The binder covers a patch of the ZPR1 zinc finger domain-containing protein from Methanobrevibacter made up of an exposed strand edge, the helices beside it and nearby loops. A 63-residue minibinder, it pairs its second strand with that edge, lays its first strand against a target helix and reaches the loops with its first helix.

Target sequence: MNEGKIAEMIIKCPACSIEGVAKSIMNEIEIPHFGKVLETTIQCPSCGFKHSDVIALEQNDPAKYTIEINKNNLSVRVVRSQSATVIIPEVGVKVEPGPKSEGYVTNIEGILTRFEDAVKKALNLFEDEQSQVNAKKALEHLLELKKGNGTATLIILDPFGQSNVVSENVKISEIPKEELRELKTGFYEIEDD

Starting binder: MKTKKELSDELYDLFFYSDDDDDEEKIKELSDELKKRFGSEYIPISDEDDGDDYMVRFFNINN

Predicted complex (target, then binder):
């Protein structure tokens, strides 16, 4: 939306390297029931490259968001900040932020897809049969949830309270101090570079 | 003996922050130790094309 646009630039496409073709757009977006976010989008009309990043503009107290995953709520909007850890305990998988973690706006189905992609990448790196079996079991579970079969729990742990699940059924609670101390935040200070 | 957290933190730091390619063998040693001692699989992921960096952890809640 043009009213939220902060900046627009024409840049070299990071994927195809053609100068003067990709567009970089920075927008400030108000998400209902969450607040303001900064969205950066790069889009190249030449090769079709598209990349987006979302950063919350407000910081809040650490928060834990808990909601059931079921057939009726796969379209529920989820804002995950770049510092949040996402857990689906029944699947047995946790995804922690790395230093270049990116925030995103999606829905519960999109979270399940992101977990599938993460587990598939991990599966390709496992060398032992037991780990491969465990990863395949997790993938099957995630697929069944996407089909609307069964239920599970979505947990988001955000040390800066910049995530949200846009639903009347989300439980928002404090992160215990011991758990908070052990969370990865994704922050990295660039050394002498 | 190092704790689970100490091993996990060391693995994270070596993979994401180290500039030294010699760390590949150490990263494997830490990953194997975490799996052997704690039944936990820690898989750091980095995408060279400005992709997302993250750590995937497999665990059993009801074991």
């Amino acid at each position: 939306m043009n009213e939220g646009k902060i900046a627009e630039m024409i840049i070299k496409c990071p994927a195809c390297s053609i100068e003067g073709v990709a567009k970089s757009i920075m927008n400030e977006i108000e998400i209902p029931h969450f607040g303001k976010v900064l969205e950066t989008t790069i889009q190249c009309p030449s090769c079709g490259f598209k990349h987006s990043d979302v950063i919350a503009l407000e910081q809040n107290d650490p928060a834990k968001y808990t909601i059931e995953i079921n057939k009726n709520n796969l379209s529920v909007r989820v804002v995950r900040s770049q510092s949040a850890t996402v857990i689906i305990p029944e699947v047995g998988v946790k995804v922690e932020p790395g230093p270049k973690s990116e925030g995103y706006v999606t829905n519960i189905e999109g979270i399940l897809t992101r977990f599938e992609d993460a587990v598939k990448k991990a599966l390709n790196l496992f060398e032992d049969e037991q780990s491969q079996v465990n990863a395949k079991k997790a993938l099957e579970h995630l697929l069944e949830l996407k089909k609307g079969n069964g239920t599970a729990t979505l947990i988001i742990l955000d040390p800066f309270g910049q995530s949200n699940v846009v639903s009347e059924n989300v439980k928002i609670s404090e992160i215990p101090k011991e758990e908070l101390r052990e969370l990865k935040t994704g922050f990295y200070e660039i050394e002498d570079d | 003996m190092k704790t689970k957290k100490e091993l996990s933190d060391e693995l994270y730091d070596l993979f994401f922050y180290s500039d030294d390619d010699d760390d590949e063998e150490k990263i494997k040693e830490l990953s194997d130790e975490l799996k052997k001692r704690f039944g936990s699989e820690y898989i750091p992921i980095s995408d060279e094309d400005d992709g997302d960096d993250y750590m995937v952890r497999f665990f059993n809640i009801n074991n």

All structures and binding effects described here are computed, not measured. Each design is made from, and compared with, the best one so far, called the template. Substitutions are always in the binder, and residues numbered above 63 are always the target's.

The first design, F16M, is predicted to impair binding. In the first helix, methionine rests against target loop residues G98 and P99 just as phenylalanine does, so the contacts do not explain the loss.

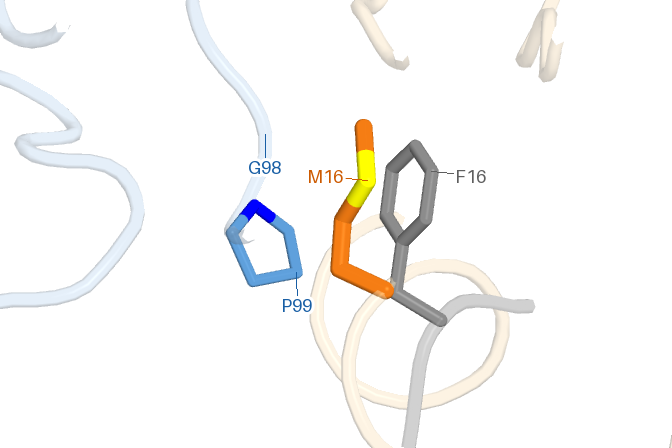
F16M beside target G98 and P99, with the old side chain gray, the new one orange and target residues blue. In every panel, a dashed line is a polar contact in that particular model; some don't hold up in repeat predictions, and the text doesn't count them.

Together, E41K, I43V and F59Q are predicted to impair binding. In the template's strands, E41 hydrogen-bonds to S131, I43 touches A122 and F126, and F59 lies across I87, P89 and G92 to K94. The variant cannot be placed reliably on the target, and no single substitution can be blamed.

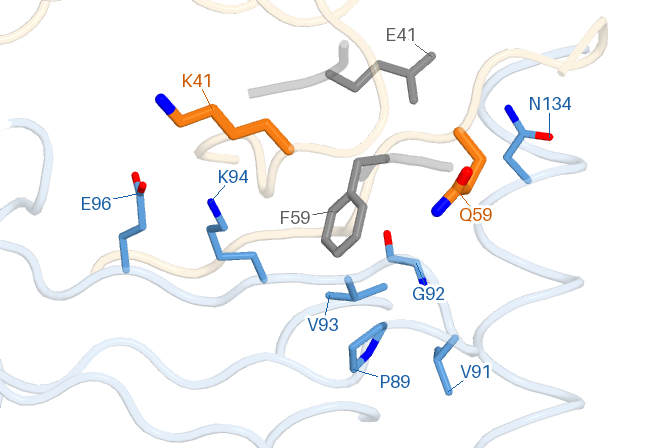
F59Q and E41K overlaid on the template's pose, near target P89, G92, K94 and N134.

F58N is predicted to impair binding severely. From the second strand, F58 fills a hydrophobic pocket lined by V93, V119, A122, F126 and A135. The variant has no dependable placement, but a small, polar asparagine is probably a poor filling for that pocket.

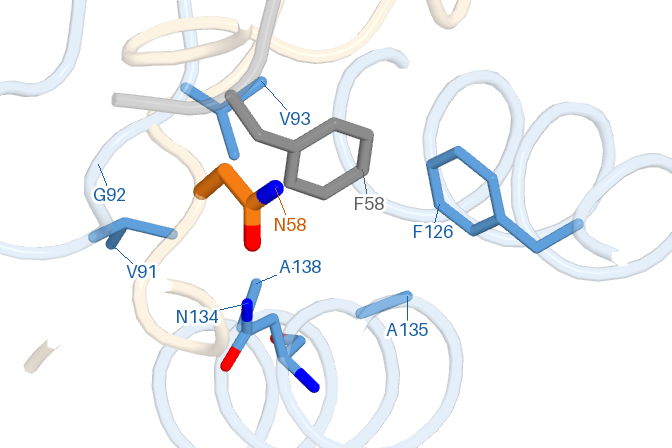
F58N overlaid on the template's pose, among target V93, F126 and A135.

R57I is predicted to improve binding greatly. Both residues pair with target K94 through the second strand's backbone, but arginine brings a positive charge close to that lysine, whereas isoleucine packs against K94 and E96. Relief of repulsion is a likely reason, perhaps helped by isoleucine's preference for strands. This design becomes the template.

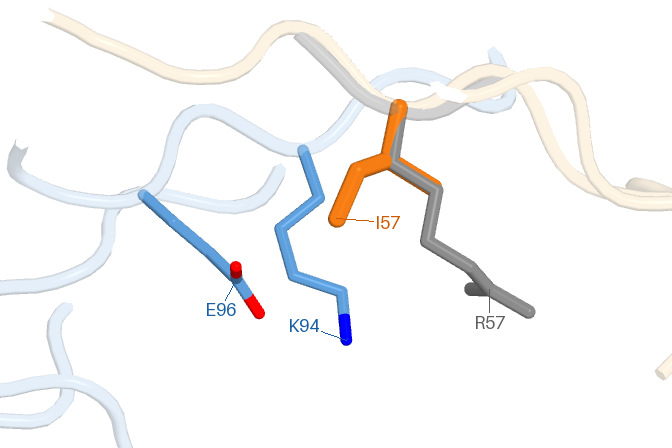
R57I beside target K94 and E96.

K5F, in the first helix, is predicted to impair binding sharply. The lysine lies against target E182, and the variant finds no clear binding position. An aromatic ring may suit this acidic neighbour less well than a flexible, positive side chain.

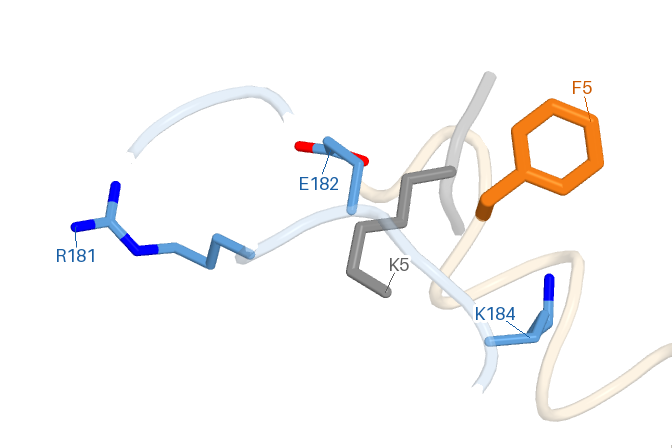
K5F overlaid on the template's pose, near target R181, E182 and K184.

Combining F16Y, D53E and V56G is predicted to impair binding greatly. The binder shifts: E53 forms a salt bridge with R80 and touches V95, abandoning the aspartate's hold on loop residues G98 to K100. G56 bonds to the K94 backbone but lacks valine's packing against A118, while Y16 adds contact with G98. The two changes in the pairing strand are plausible causes, though neither is isolated.

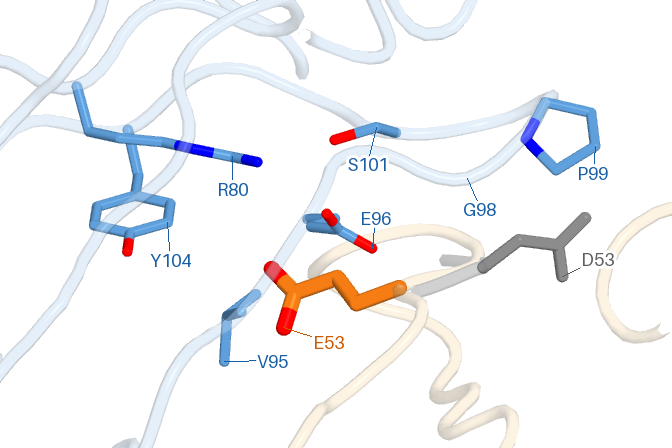
D53E with target R80, V95, G98 and P99.

The design with F16W, F58P and F59I is predicted to impair binding heavily. W16 adds contact with G98, but P58 touches only G92 instead of filling the pocket, and I59 loses the backbone bond to G92 and merely grazes N134. This end of the strand appears to lose its grip.

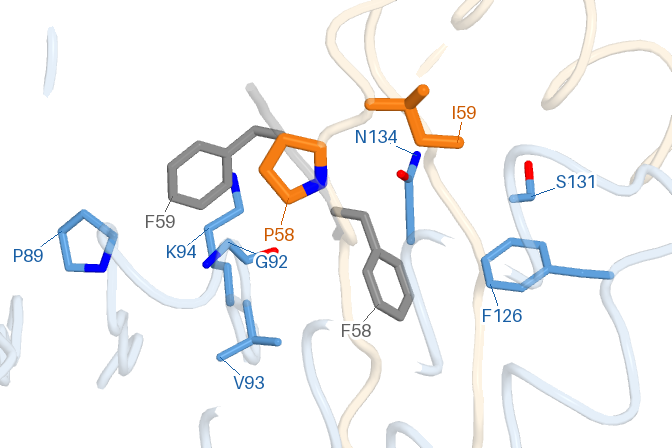
F58P and F59I near target G92, V93, F126 and N134.

Y12F is predicted to leave binding about the same, and is not kept. Removing the hydroxyl costs a hydrogen bond to the P97 backbone, while the ring still meets G98, P99 and K184. Packing therefore seems to matter more than that bond at this first-helix position.

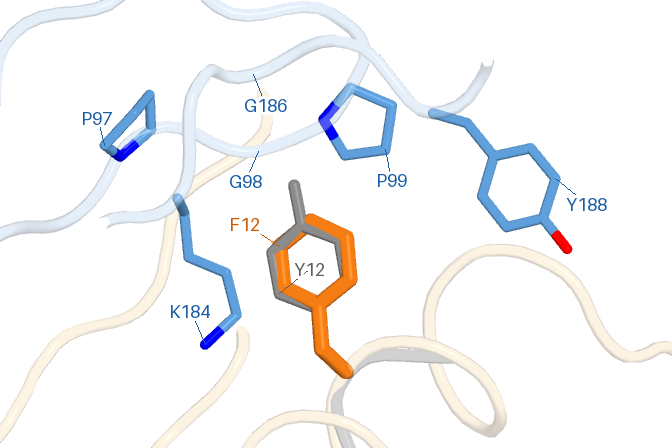
Y12F among target P97, G98, P99 and K184.

D49E makes little difference to predicted binding. This binder loop residue only brushes the target's F49, and glutamate finds no lasting partner, so the template stands.

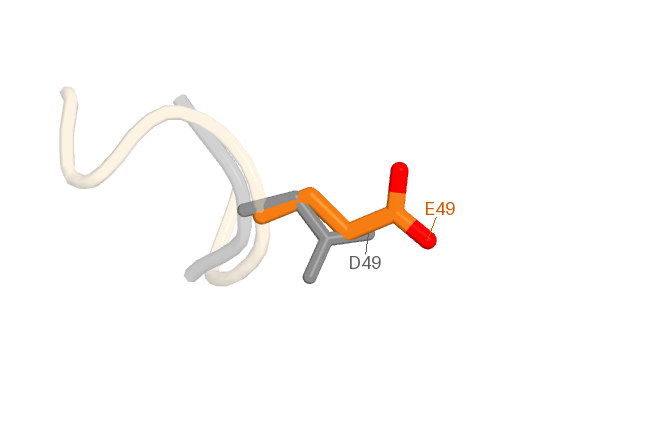
D49E with the old binder overlaid on the new pose and no target residue close enough to draw.

Y12L, I43Y, D52N and F59L are jointly predicted to impair binding. L12 retains only P99, and L59 only G92. Y43 keeps its packing and gains a hydrogen bond to S131, but binder K35 loses its links to D128 and S131. N52 preserves the bond to the E102 backbone. The losses seem to outweigh the new bond.

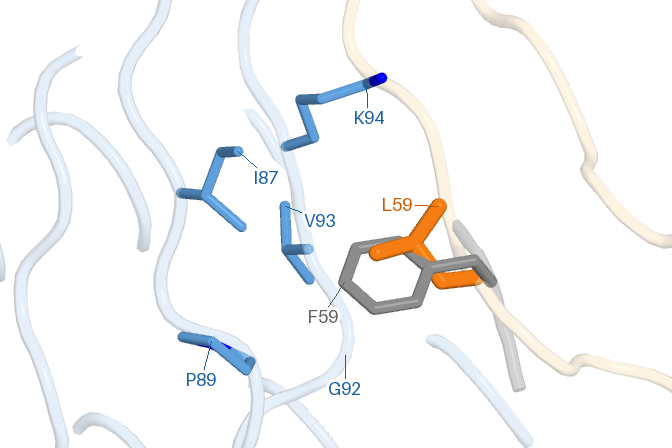
F59L beside target I87, P89, G92 and K94.

I43P is predicted to impair binding strongly. Proline still touches A122 and F126, so the local contacts offer no explanation. Its constrained backbone and missing amide hydrogen may disturb the binder's first strand.

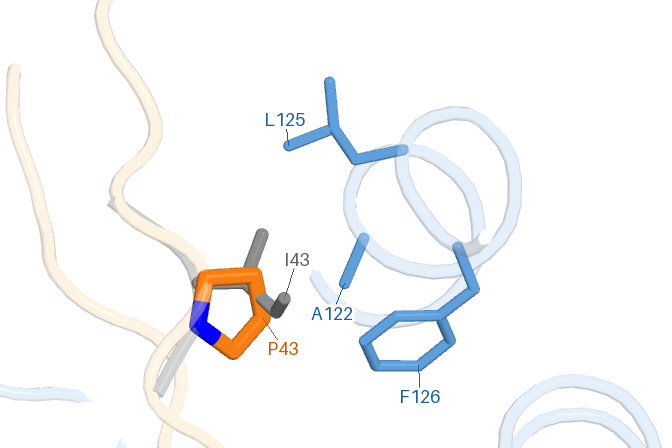
I43P against target A122, L125 and F126.

A design carrying F16I, E48Y, D50Q and F59K is predicted to impair binding severely. In the template, F16 touches P99, E48 has no steady partner, D50 forms a salt bridge with K121, and F59 covers a largely nonpolar patch. Placing lysine there, near K94, could be costly, but the variant's position is too uncertain to tell.

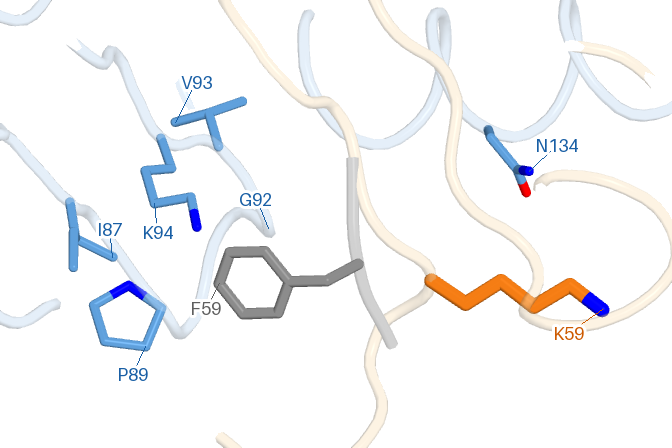
F59K near target I87, P89, G92 and K94.

K5I, D9L and F58A together are predicted to impair binding greatly. They replace the residue lying against E182, the charge that pairs with K184 and the ring in the pocket. No reliable complex emerges. The result agrees with F58N, although the helix substitutions may contribute.

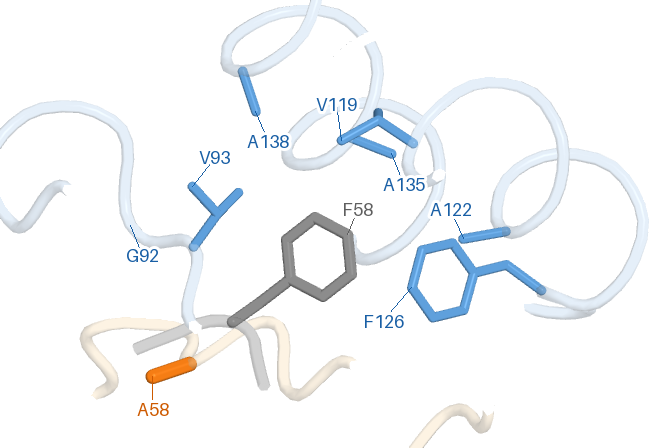
F58A among target V93, V119, A122, F126 and A135.

The combination of I43V, D53S and F59L is predicted to improve binding. V43 keeps contact with A122 and F126. S53 packs less against the loop, but keeps the backbone bond to G98 and adds a hydrogen bond to the K100 backbone. L59 still pairs with G92 while covering less surface. I43V and F59L both appeared in poorer designs, a reminder that a group's outcome need not apply to each member. All three enter the template.

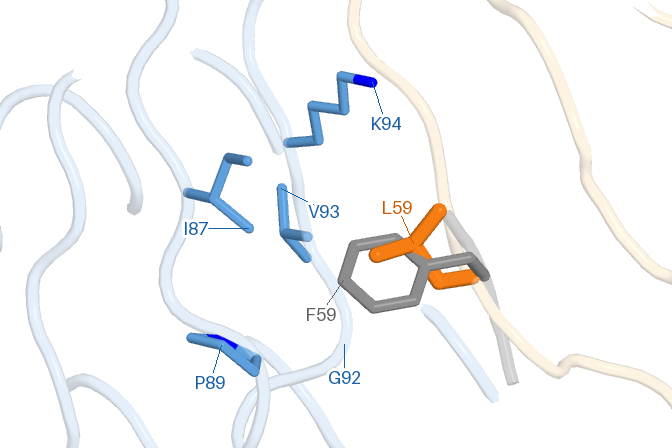
F59L with target I87, P89, G92, V93 and K94.

With E24D, predicted binding is essentially unchanged. Neither acid makes steady contact with the target from this second-helix position, and the template keeps glutamate.

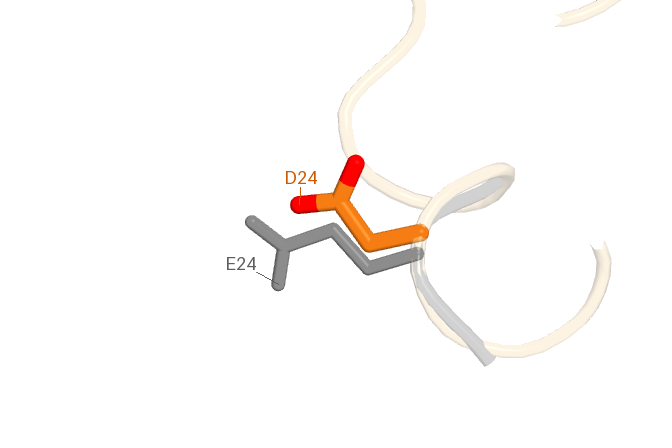
E24D, with no target residue near enough to draw.

Y12L, G51R and Y54F are predicted to impair binding substantially. L12 holds on to K184 but loses P97 and G98. R51 only skims K100 and E102, and F54 meets V95 and A118 as tyrosine does. Since phenylalanine is tolerated at position 12 and both designs with leucine fare poorly, losing that ring is a reasonable suspect.

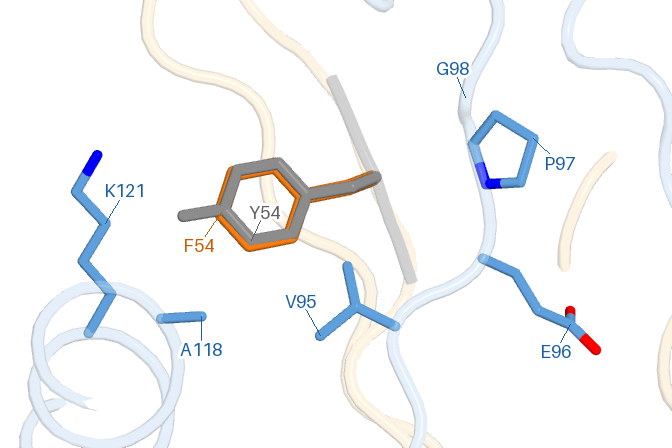
Y54F near target V95, P97, A118 and K121.

Introducing Y12W, V43F, I45E and D52Y is predicted to impair binding greatly. W12 reaches additionally to P99 and G186, E45 gains a salt bridge with K121, and Y52 settles against K100 and E102. However, F43 trades F126 for K121 and L125, binder D47 loses its own bridge to K121, and Y54 leaves A118. The new contacts may come at the expense of better ones.

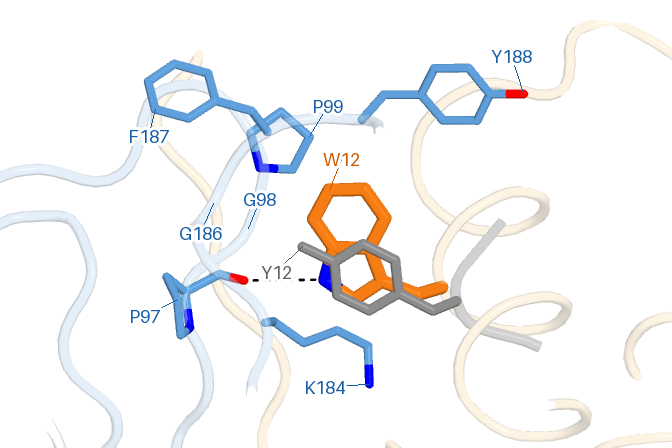
Y12W among target P97, G98, P99, K184 and G186.

K4E, D21E, S46D and D50S are together predicted to improve binding. In the first strand, D46 forms a salt bridge with K100 where serine had no steady partner. Positions 4 and 21 stay out of contact, and S50 gives up only a glancing touch with E102. Binder D47 and S53 also gain packing against K121 and K100, respectively. The new bridge may help, but its share is not isolated. All four substitutions are kept.

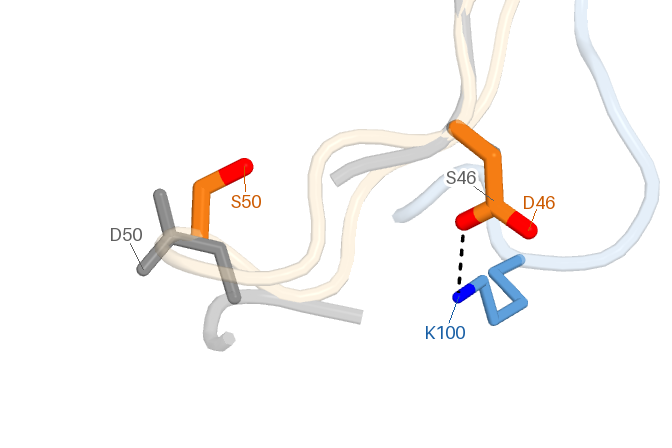
D50S and S46D with target K100, the old binder overlaid on the new pose.

This last design is the best overall and is predicted to bind far better than the start. It carries K4E, D21E, I43V, S46D, D50S, D53S, R57I and F59L.

Final binder: MKTEKELSDELYDLFFYSDDEDDEEKIKELSDELKKRFGSEYVPIDDEDSGDSYMVIFLNINN

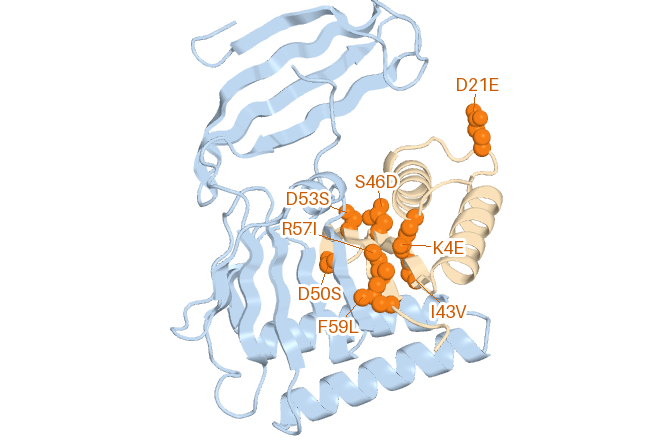
The whole final complex, with the target pale blue, the binder pale orange and side chains that differ from the start as orange spheres.

For this target, the predictions favor a binder strand that pairs with the edge from G92 to G98 through positions 53, 55, 57 and 59. Along it, they favor phenylalanine at 58 for the hydrophobic pocket and isoleucine rather than arginine at 57, beside K94. In the first helix, they prefer lysine at 5, phenylalanine over methionine at 16, and probably tyrosine or phenylalanine at 12. Valine at 43, serine at 53, leucine at 59 and an aspartate at 46 facing K100 are supported only as parts of combinations. The predictions argue against a small or polar residue at 58 and proline in the strands, and, less directly, against glycine at 56, polar residues at 59 and bulky rings at 43.